Interviewer: A tryptophan stands out in this site, among helical aliphatic side chains and arginines. The target is an RNA polymerase sigma-70 factor of the ECF subfamily, from Actinomycetes, possibly just one domain.

Target sequence: MSAAEARTRFETLYRAHRAPVLAFLLRRTDQPADAADVLAEVFTTVWRRIDDVPDGDAALPWLFGVAHRSLANHSRGHRRRLRLVDALASALGRFTRTTAAGDHPVLDAALAELSDVDRTIVTLTAWEQRTPAEIAAILDLTPGTVRTRLHRARNRLRTALEEPSASRSAV

Starting nanobody, numbered sequentially along the chain: QVQLVESGGGLVQPGGRLRLSCAASGFTSAILMYQWYRQSPGTERELVAAIRVDDGSTDYGDSVKGRFTISRDNAKTTVYLEMNSLKPEDTATYYCSARVVLLDYWGRGTQVTVSS

Structure prediction before any mutation:
């Protein structure tokens, strides 16, 4: 690939994918500055490996894979997803603190009880809307493993959110 | 304890219009998507329309594209389905649903009948 072609392809990938990659990172970091640092690292990797980036629909899952690995290498706050407050709301529109003060502590606790892998599968499904095949590629798993873990995680979330002590809606 | 209450259904002539409403209440800071489904007796529930909370993007079932519009109010507590150019085939019970992470919660439904 010529230098001009590489530059054009990089710019195309950046414009198309920076927003969804940033959203992925903001949901998984404690501070927006950390998300910005990892975003820069992701696109530095894209530039370095421009010939390895898949064409078409496979590009974004490949980028999420780089982001996932870059995030795992990022030491500060990397396993604490306490709040992505105003930055996430701005990046995702009016996704506000529908505040029920304290958010939903039952949901938050249920998500926190999942393993890191299971939580990543759940959030990639729910927020990034990735299929099991895409998630398998992102996490270096098989699609069957992803489907099995997702099924179990869904059941655990249902139990946690619909326990009698968690209060059921009135008639 | 998410509660979804549909309203606005009724009897309408072919070619007519209706606006369905779905009022959401309860402890739901993480609703990701609202959807409208419909079901006629003896059939499976069919997706009619969906709207994502985060970016407002919408999706529609093929049979209703161009005729139905899903929207949310600014207060984020009510979801609407504007139904235009109604056909007898649109006769069904219409259900509102809200997705919390991977879990779907359902309203009780409102009947829409399109008949001359």
């Amino acid at each position: 690939m010529s230098a001009a072609e590489a530059r054009t392809r990089f710019e195309t990938l950046y414009r198309a994918h920076r927003a969804p990659v940033l959203a992925f990172l903001l949901r998984r970091t404690d501070q927006p500055a950390d998300a910005a640092d990892v975003l820069a690292e992701v696109f530095t990797t894209v530039w370095r490996r421009i010939d390895d980036v898949p064409d078409g629909d496979a590009a974004l899952p490949w980028l999420f894979g780089v982001a996932h690995r870059s995030l795992a290498n990022h030491s500060r706050g990397h396993r604490r997803r306490l709040r992505l407050v105003d930055a996430l709301a701005s990046a995702l529109g009016r996704f506000t603190r529908t505040t029920a003060a304290g958010d939903h502590p039952v949901l938050d606790a249920a998500l926190a009880e999942l393993s890191d892998v299971d939580r990543t599968i759940v959030t990639l499904t729910a927020w990034e809307q990735r299929t099991p095949a895409e998630i398998a590629a992102i996490l270096d798993l098989t699609p069957g493993t992803v489907r099995t873990r997702l099924h179990r995680a869904r059941n655990r979330l249902r139990t946690a959110l619909e326990e009698p002590s968690a209060s059921r809606s009135a008639v | 304890q998410v509660q979804l209450v549909e309203s606005g259904g009724g009897l309408v002539q072919p070619g007519g219009r209706l606006r369905l409403s779905c009022a959401a209440s309860g402890f739901t800071s993480a609703i990701l998507m609202y959807q409208w489904y419909r079901q006629s007796p003896g059939t499976e529930r069919e997706l009619v329309a969906a709207i994502r909370v985060d970016d407002g993007s919408t999706d529609y079932g093929d049979s209703v594209k161009g005729r139905f519009t899903i929207s949310r109010d600014n207060a984020k507590t009510t979801v609407y389905l504007e139904m235009n150019s109604l056909k007898p085939e649109d006769t069904a019970t219409y259900y509102c649903s809200a997705r919390v992470v991977l879990l779907d919660y359902w309203g009780r439904g409102t009947q829409v009948t399109v008949s001359s």

How do they meet?

Designer: All structures and binding changes here are computed, and no measurement confirms them. The binder's CDR3 residues 101 to 103 lie against the target's helices. Its Leu32 touches target Ala126 and that tryptophan, Trp127, while its Arg52 hydrogen-bonds to target Gln129.

Interviewer: With that as the reference, what about S29Y+L102D+L103Y?

Designer: Binder Ser29 grazes target His104, Leu102 sits against Val122, Thr125, Leu150, Arg154 and Leu157, and Leu103 rests on Arg158. The variant is predicted to bind far worse, with no reliable pose. Burying aspartate among nonpolar groups is a plausible cost, though three substitutions share the blame.

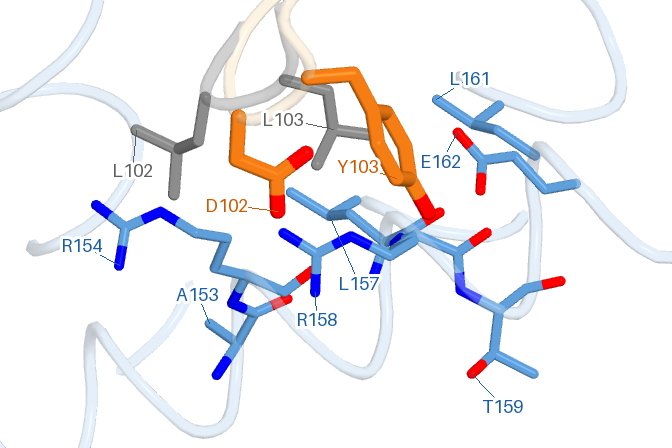
L102D+L103Y overlaid on the reference pose near Arg154, Leu157 and Arg158, with old side chains gray, new ones orange and target residues blue. Here and below, any dashes link polar atoms that lie close in one sampled model; the text counts only contacts that most of the models share.

Interviewer: And S29W+L103R?

Designer: The same His104 and Arg158 contacts are involved. The predicted effect is strongly negative, and placement is uncertain. Target Arg158 may repel the new arginine, or tryptophan may be too bulky.

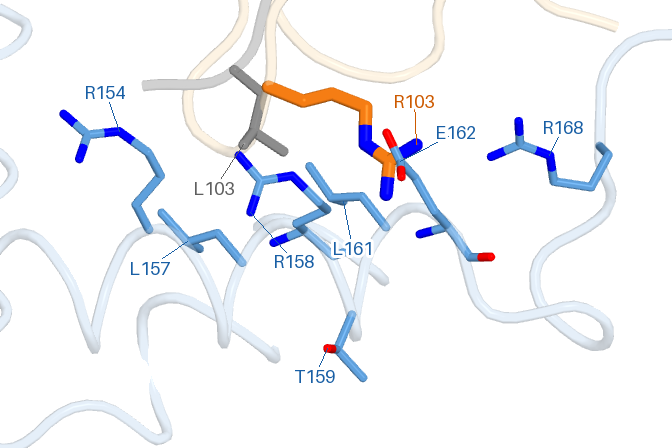
L103R overlaid near Arg154, Arg158 and Glu162.

Interviewer: L102T alone?

Designer: This replaces the leucine in the pocket between target Val122 and Leu157. It is inferior by the score and lacks a dependable pose. Threonine is smaller and carries a hydroxyl, so the pocket probably prefers pure hydrocarbon.

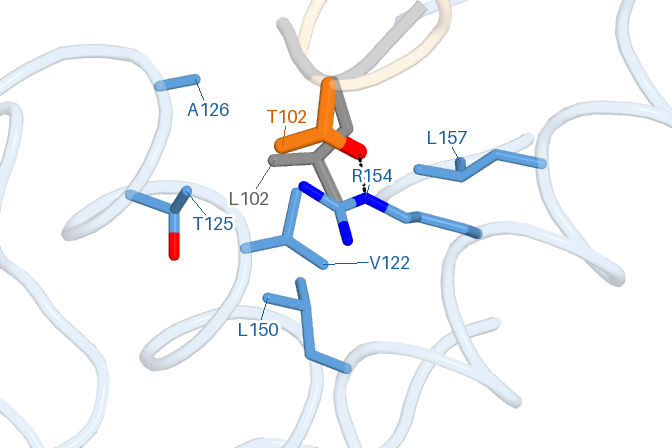
L102T with Val122, Leu150 and Leu157.

Interviewer: F27K+V101Y+L102D?

Designer: Binder Phe27 has no lasting contact, Val101 touches target Leu107, Trp127 and Leu157, and Leu102 occupies its pocket. Predicted binding is far worse, with no settled arrangement. Aspartate is again suspect, but tyrosine could also crowd the site.

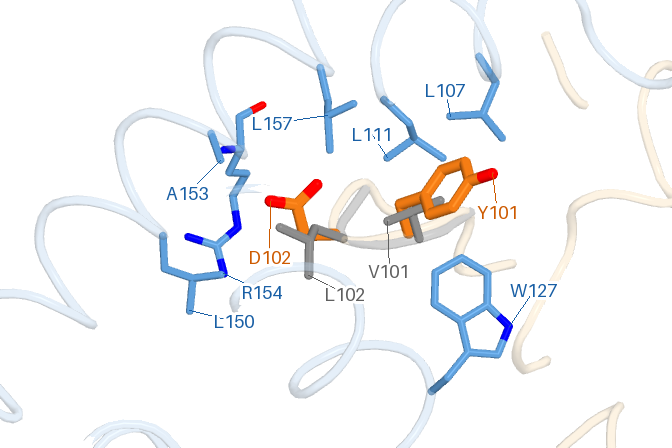
V101Y+L102D overlaid near Leu107, Trp127 and Leu157.

Interviewer: What does S29G do?

Designer: It removes a side chain that only brushes target His104. The score is essentially unchanged. The pose shifts and glycine still brushes the histidine, so serine apparently contributes little.

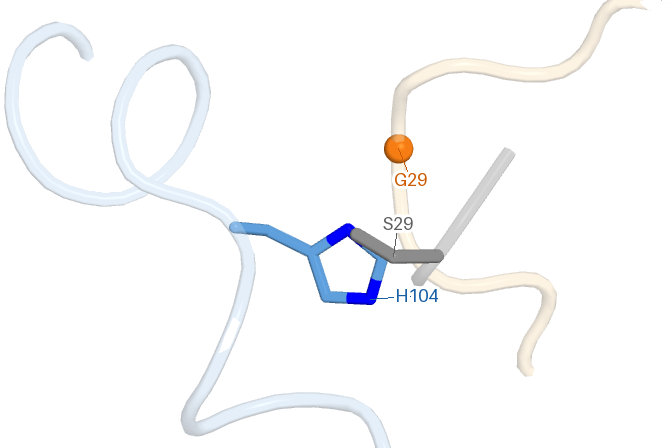
S29G beside His104, with the old binder laid onto the new pose.

Interviewer: T28I+D54Y+L102M?

Designer: Binder Thr28 skims target His104, Asp54 has no regular partner, and Leu102 is the pocket residue. The variant is far inferior by the score and cannot be placed reliably. Methionine is nonpolar, so its shape may matter, or the other substitutions may be responsible.

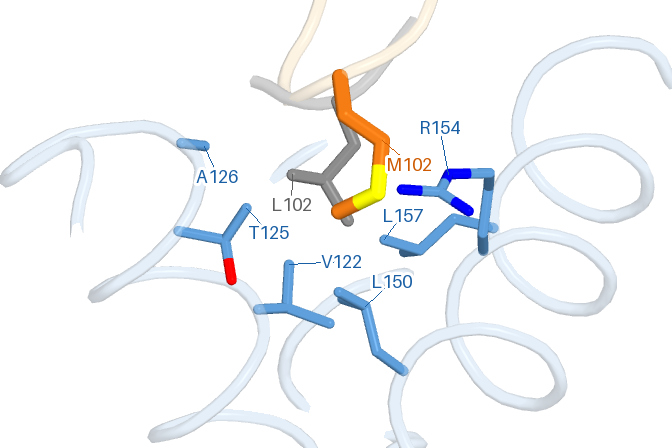
L102M with Val122, Leu150 and Leu157.

Interviewer: And L103Q?

Designer: Binder Leu103 leans on target Arg158. The predicted effect is strongly negative, leaving no trustworthy pose. An arginine's stem is hydrocarbon, and a nonpolar neighbor likely suits it better than an amide.

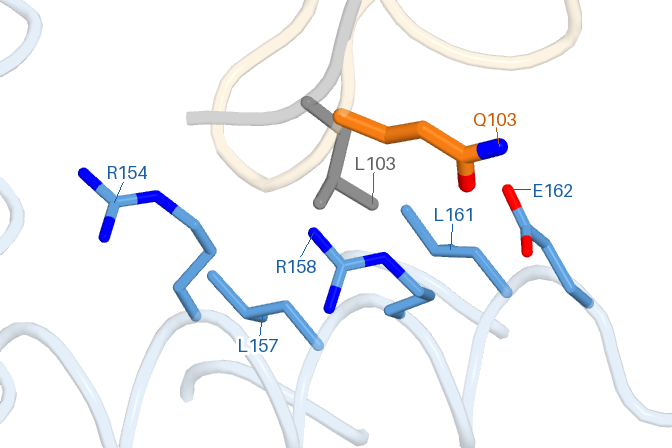
L103Q overlaid near Leu157, Arg158 and Leu161.

Interviewer: S29G+V53L+L102I?

Designer: Binder Ser29 is at the edge of target His104, Val53 has no stable contact, and Leu102 fills the pocket. This variant is predicted to bind better and becomes the reference. The pose shifts. Ile102 keeps leucine's partners, adds Ala126 and makes a backbone hydrogen bond to Arg154, while binder Thr28 bonds to the backbone of target Leu161. Gly29 stays marginal and Leu53 stays uninvolved. Branching nearer the backbone may seat residue 102 better, but that substitution is not isolated.

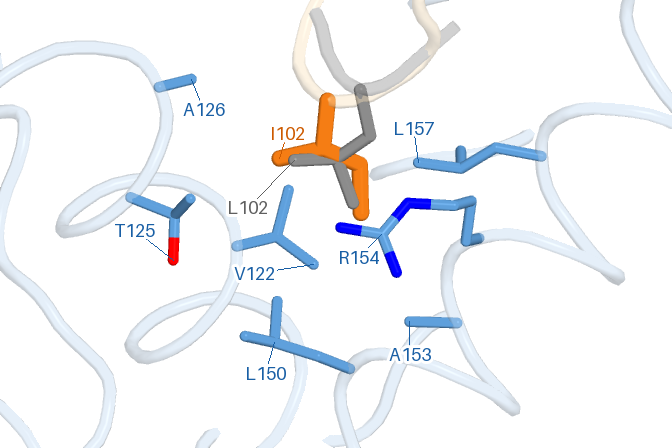
L102I with Val122, Ala126 and Arg154.

Interviewer: From there, L32V+D54I+L103A?

Designer: Binder Leu32 touches target Ala126, Asp54 just reaches Arg27, and Leu103 now spans Arg154, Leu157 and Arg158. Predicted binding is much worse, and the pose is unresolved. Shortening two contacting leucines probably sacrifices packing.

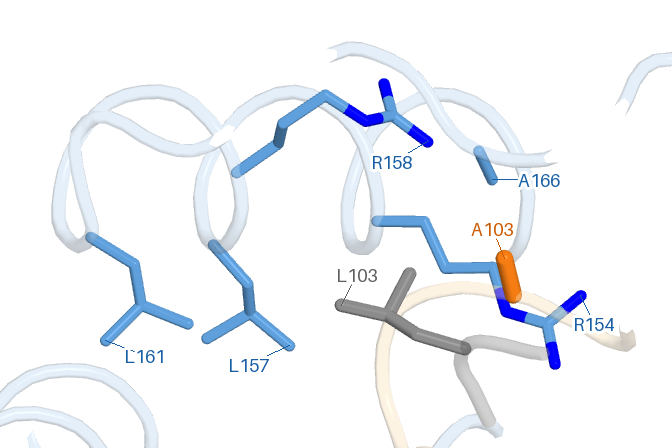
L103A with Arg154, Leu157 and Arg158.

Interviewer: I31L+V101M+I102H?

Designer: Binder Ile31 has no consistent contact, Val101 meets target Leu107, and Ile102 holds the pocket. The variant is far inferior by the score, without a credible pose. Histidine's polar ring may fit poorly, though the other substitutions could contribute.

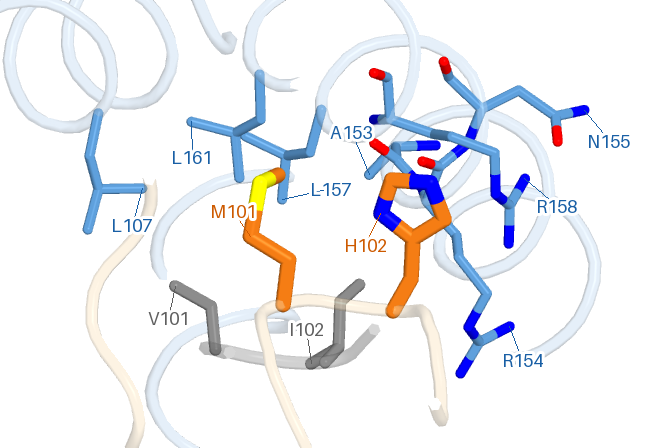
V101M+I102H overlaid near Leu107, Arg154 and Leu157.

Interviewer: L32Q by itself?

Designer: Binder Leu32 lies on target Ala126. The predicted effect is strongly negative, and no clear pose emerges. Alanine's methyl offers an amide no hydrogen bond, which may explain the preference for leucine.

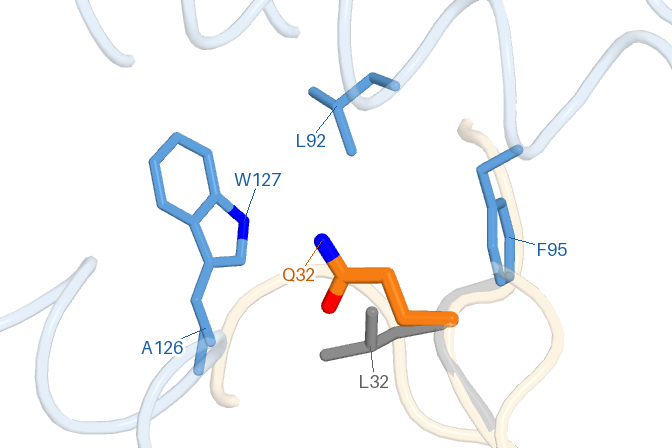
L32Q overlaid near Ala126 and Trp127.

Interviewer: L53F+I102V?

Designer: Binder Leu53 has no steady partner, while Ile102 lines the pocket and bonds to target Arg154. The score is about level, so the reference stays. Phe53 finds no lasting contact. Val102 loses Leu157 but keeps the other partners and the bond. Valine resembles threonine in shape, suggesting that the hydroxyl is threonine's problem.

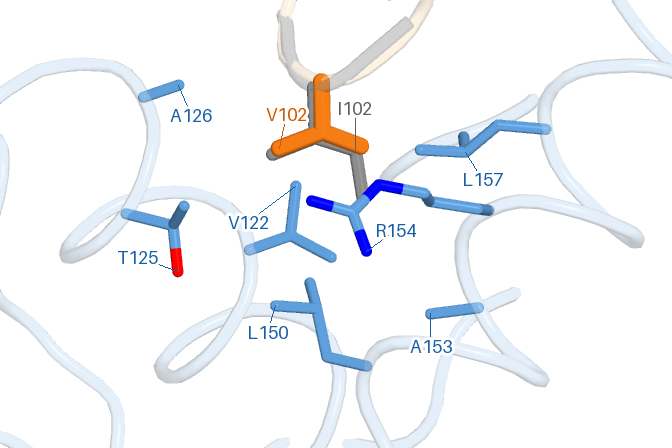
I102V with Val122, Ala126 and Arg154.

Interviewer: A30L?

Designer: Binder Ala30 sits against target His104. The variant is superior by the score and is the new reference. Leu30 has the same partner and plausibly covers more of its ring.

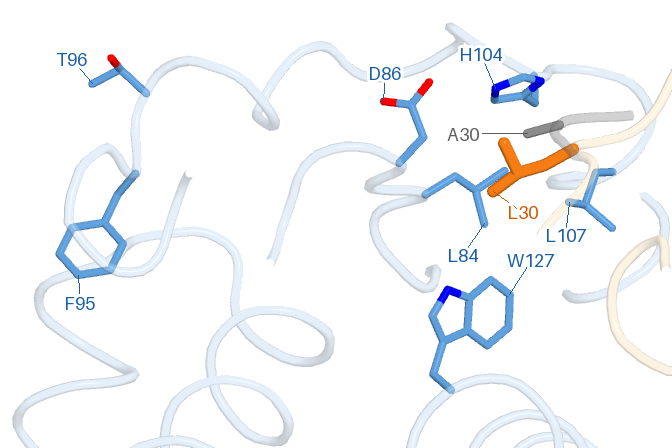
A30L with His104, Leu107 and Trp127.

Interviewer: L30R+D54Y+V101N?

Designer: Binder Leu30 covers target His104, Asp54 grazes Trp127, and Val101 contacts Leu107 and Trp127. It is predicted to bind far worse, with no convincing placement. Two nonpolar contacts turn polar together, a likely cost I cannot apportion.

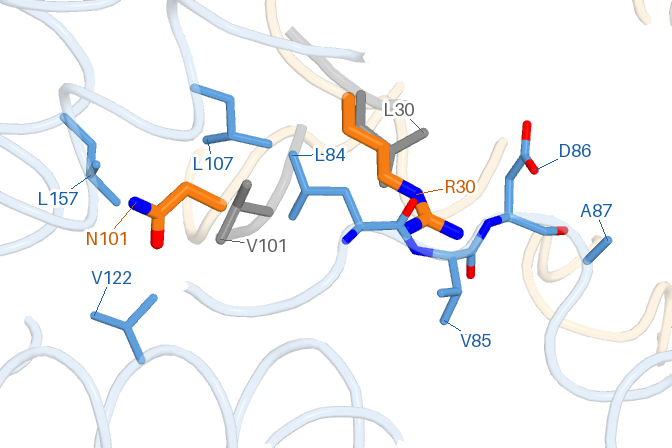
L30R+V101N overlaid near Asp86, Leu107 and Leu157.

Interviewer: L53E+D54Y+I102N?

Designer: Binder Leu53 remains unpartnered, Asp54 skims target Trp127, and Ile102's pocket now includes Ala153. The predicted effect is heavily negative, and the pose is indeterminate. Burying asparagine may be costly, although D54Y accompanies a large drop every time it appears.

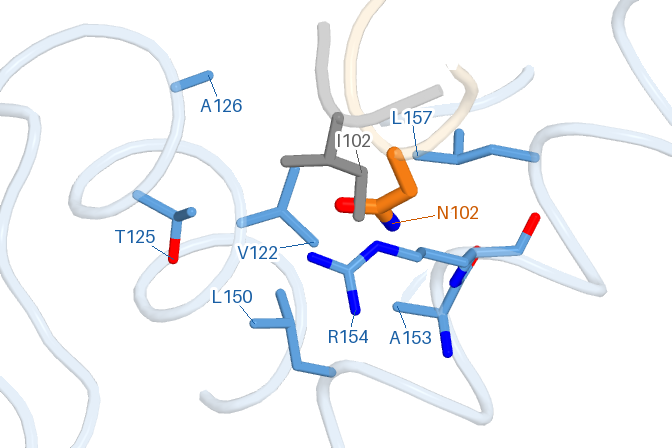
I102N overlaid near Val122, Leu150 and Leu157.

Interviewer: I102V+L103V?

Designer: Binder Ile102 occupies the pocket, and Leu103 lies along target Arg154, Leu157 and Arg158. The variant is predicted to bind better and becomes the reference. Val102 keeps Val122, Thr125, Ala126 and Arg154, including the backbone bond. Val103 keeps Leu157 and Arg158, and binder Val100 gains target Leu161. Smaller side chains may let the loop settle differently. The near-neutral L53F+I102V result points toward L103V, without isolating it.

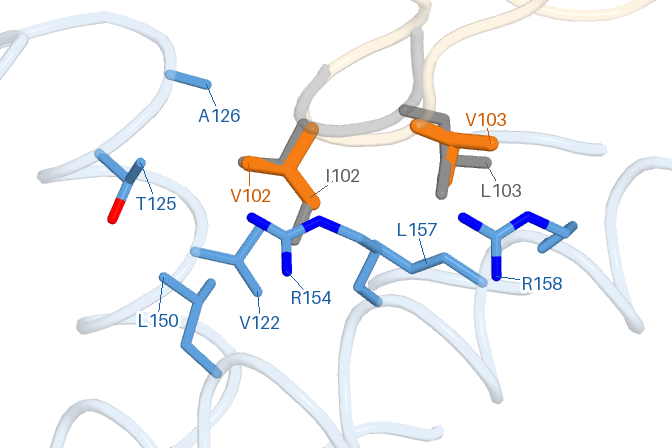
I102V+L103V with Val122, Arg154, Leu157 and Arg158.

Interviewer: Which design is best overall?

Designer: That one, carrying S29G+A30L+V53L+L102V+L103V. It is predicted to bind far better than the start, with moderate confidence in the interface.

Final sequence: QVQLVESGGGLVQPGGRLRLSCAASGFTGLILMYQWYRQSPGTERELVAAIRLDDGSTDYGDSVKGRFTISRDNAKTTVYLEMNSLKPEDTATYYCSARVVVVDYWGRGTQVTVSS

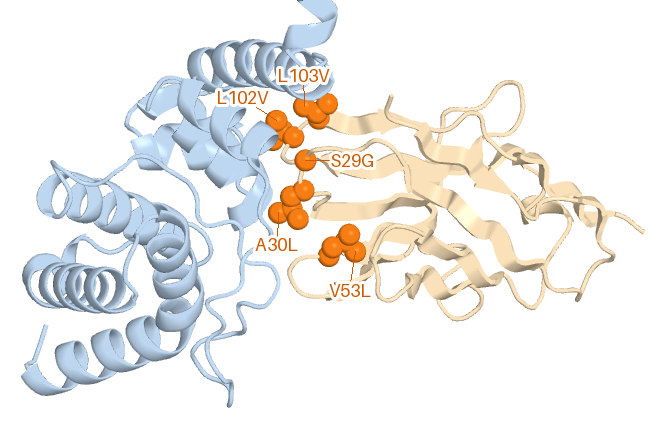
The final complex, with target pale blue, binder pale orange and side chains differing from the start as orange spheres.

Interviewer: So what does this target want?

Designer: The predictions favor compact aliphatic side chains along CDR3: valine at binder position 100 against target Leu161, at 101 against Leu107 and Trp127, and at 103 against Leu157 and Arg158. Position 102 suits valine or isoleucine in the pocket by Val122, with a backbone bond to Arg154. In CDR1, they favor leucine at 30 on His104 and at 32 on Ala126 and Trp127. Polar contacts complete the modelled interface, with binder Arg52 bonding to target Gln129 and the Ala126 backbone, and binder Tyr105 to target Glu162.

They disfavor polar side chains at 32, 102 and 103, where single substitutions give the clearest evidence. Charged or bulky residues at 101 to 103 also look risky, though they appear only in combinations.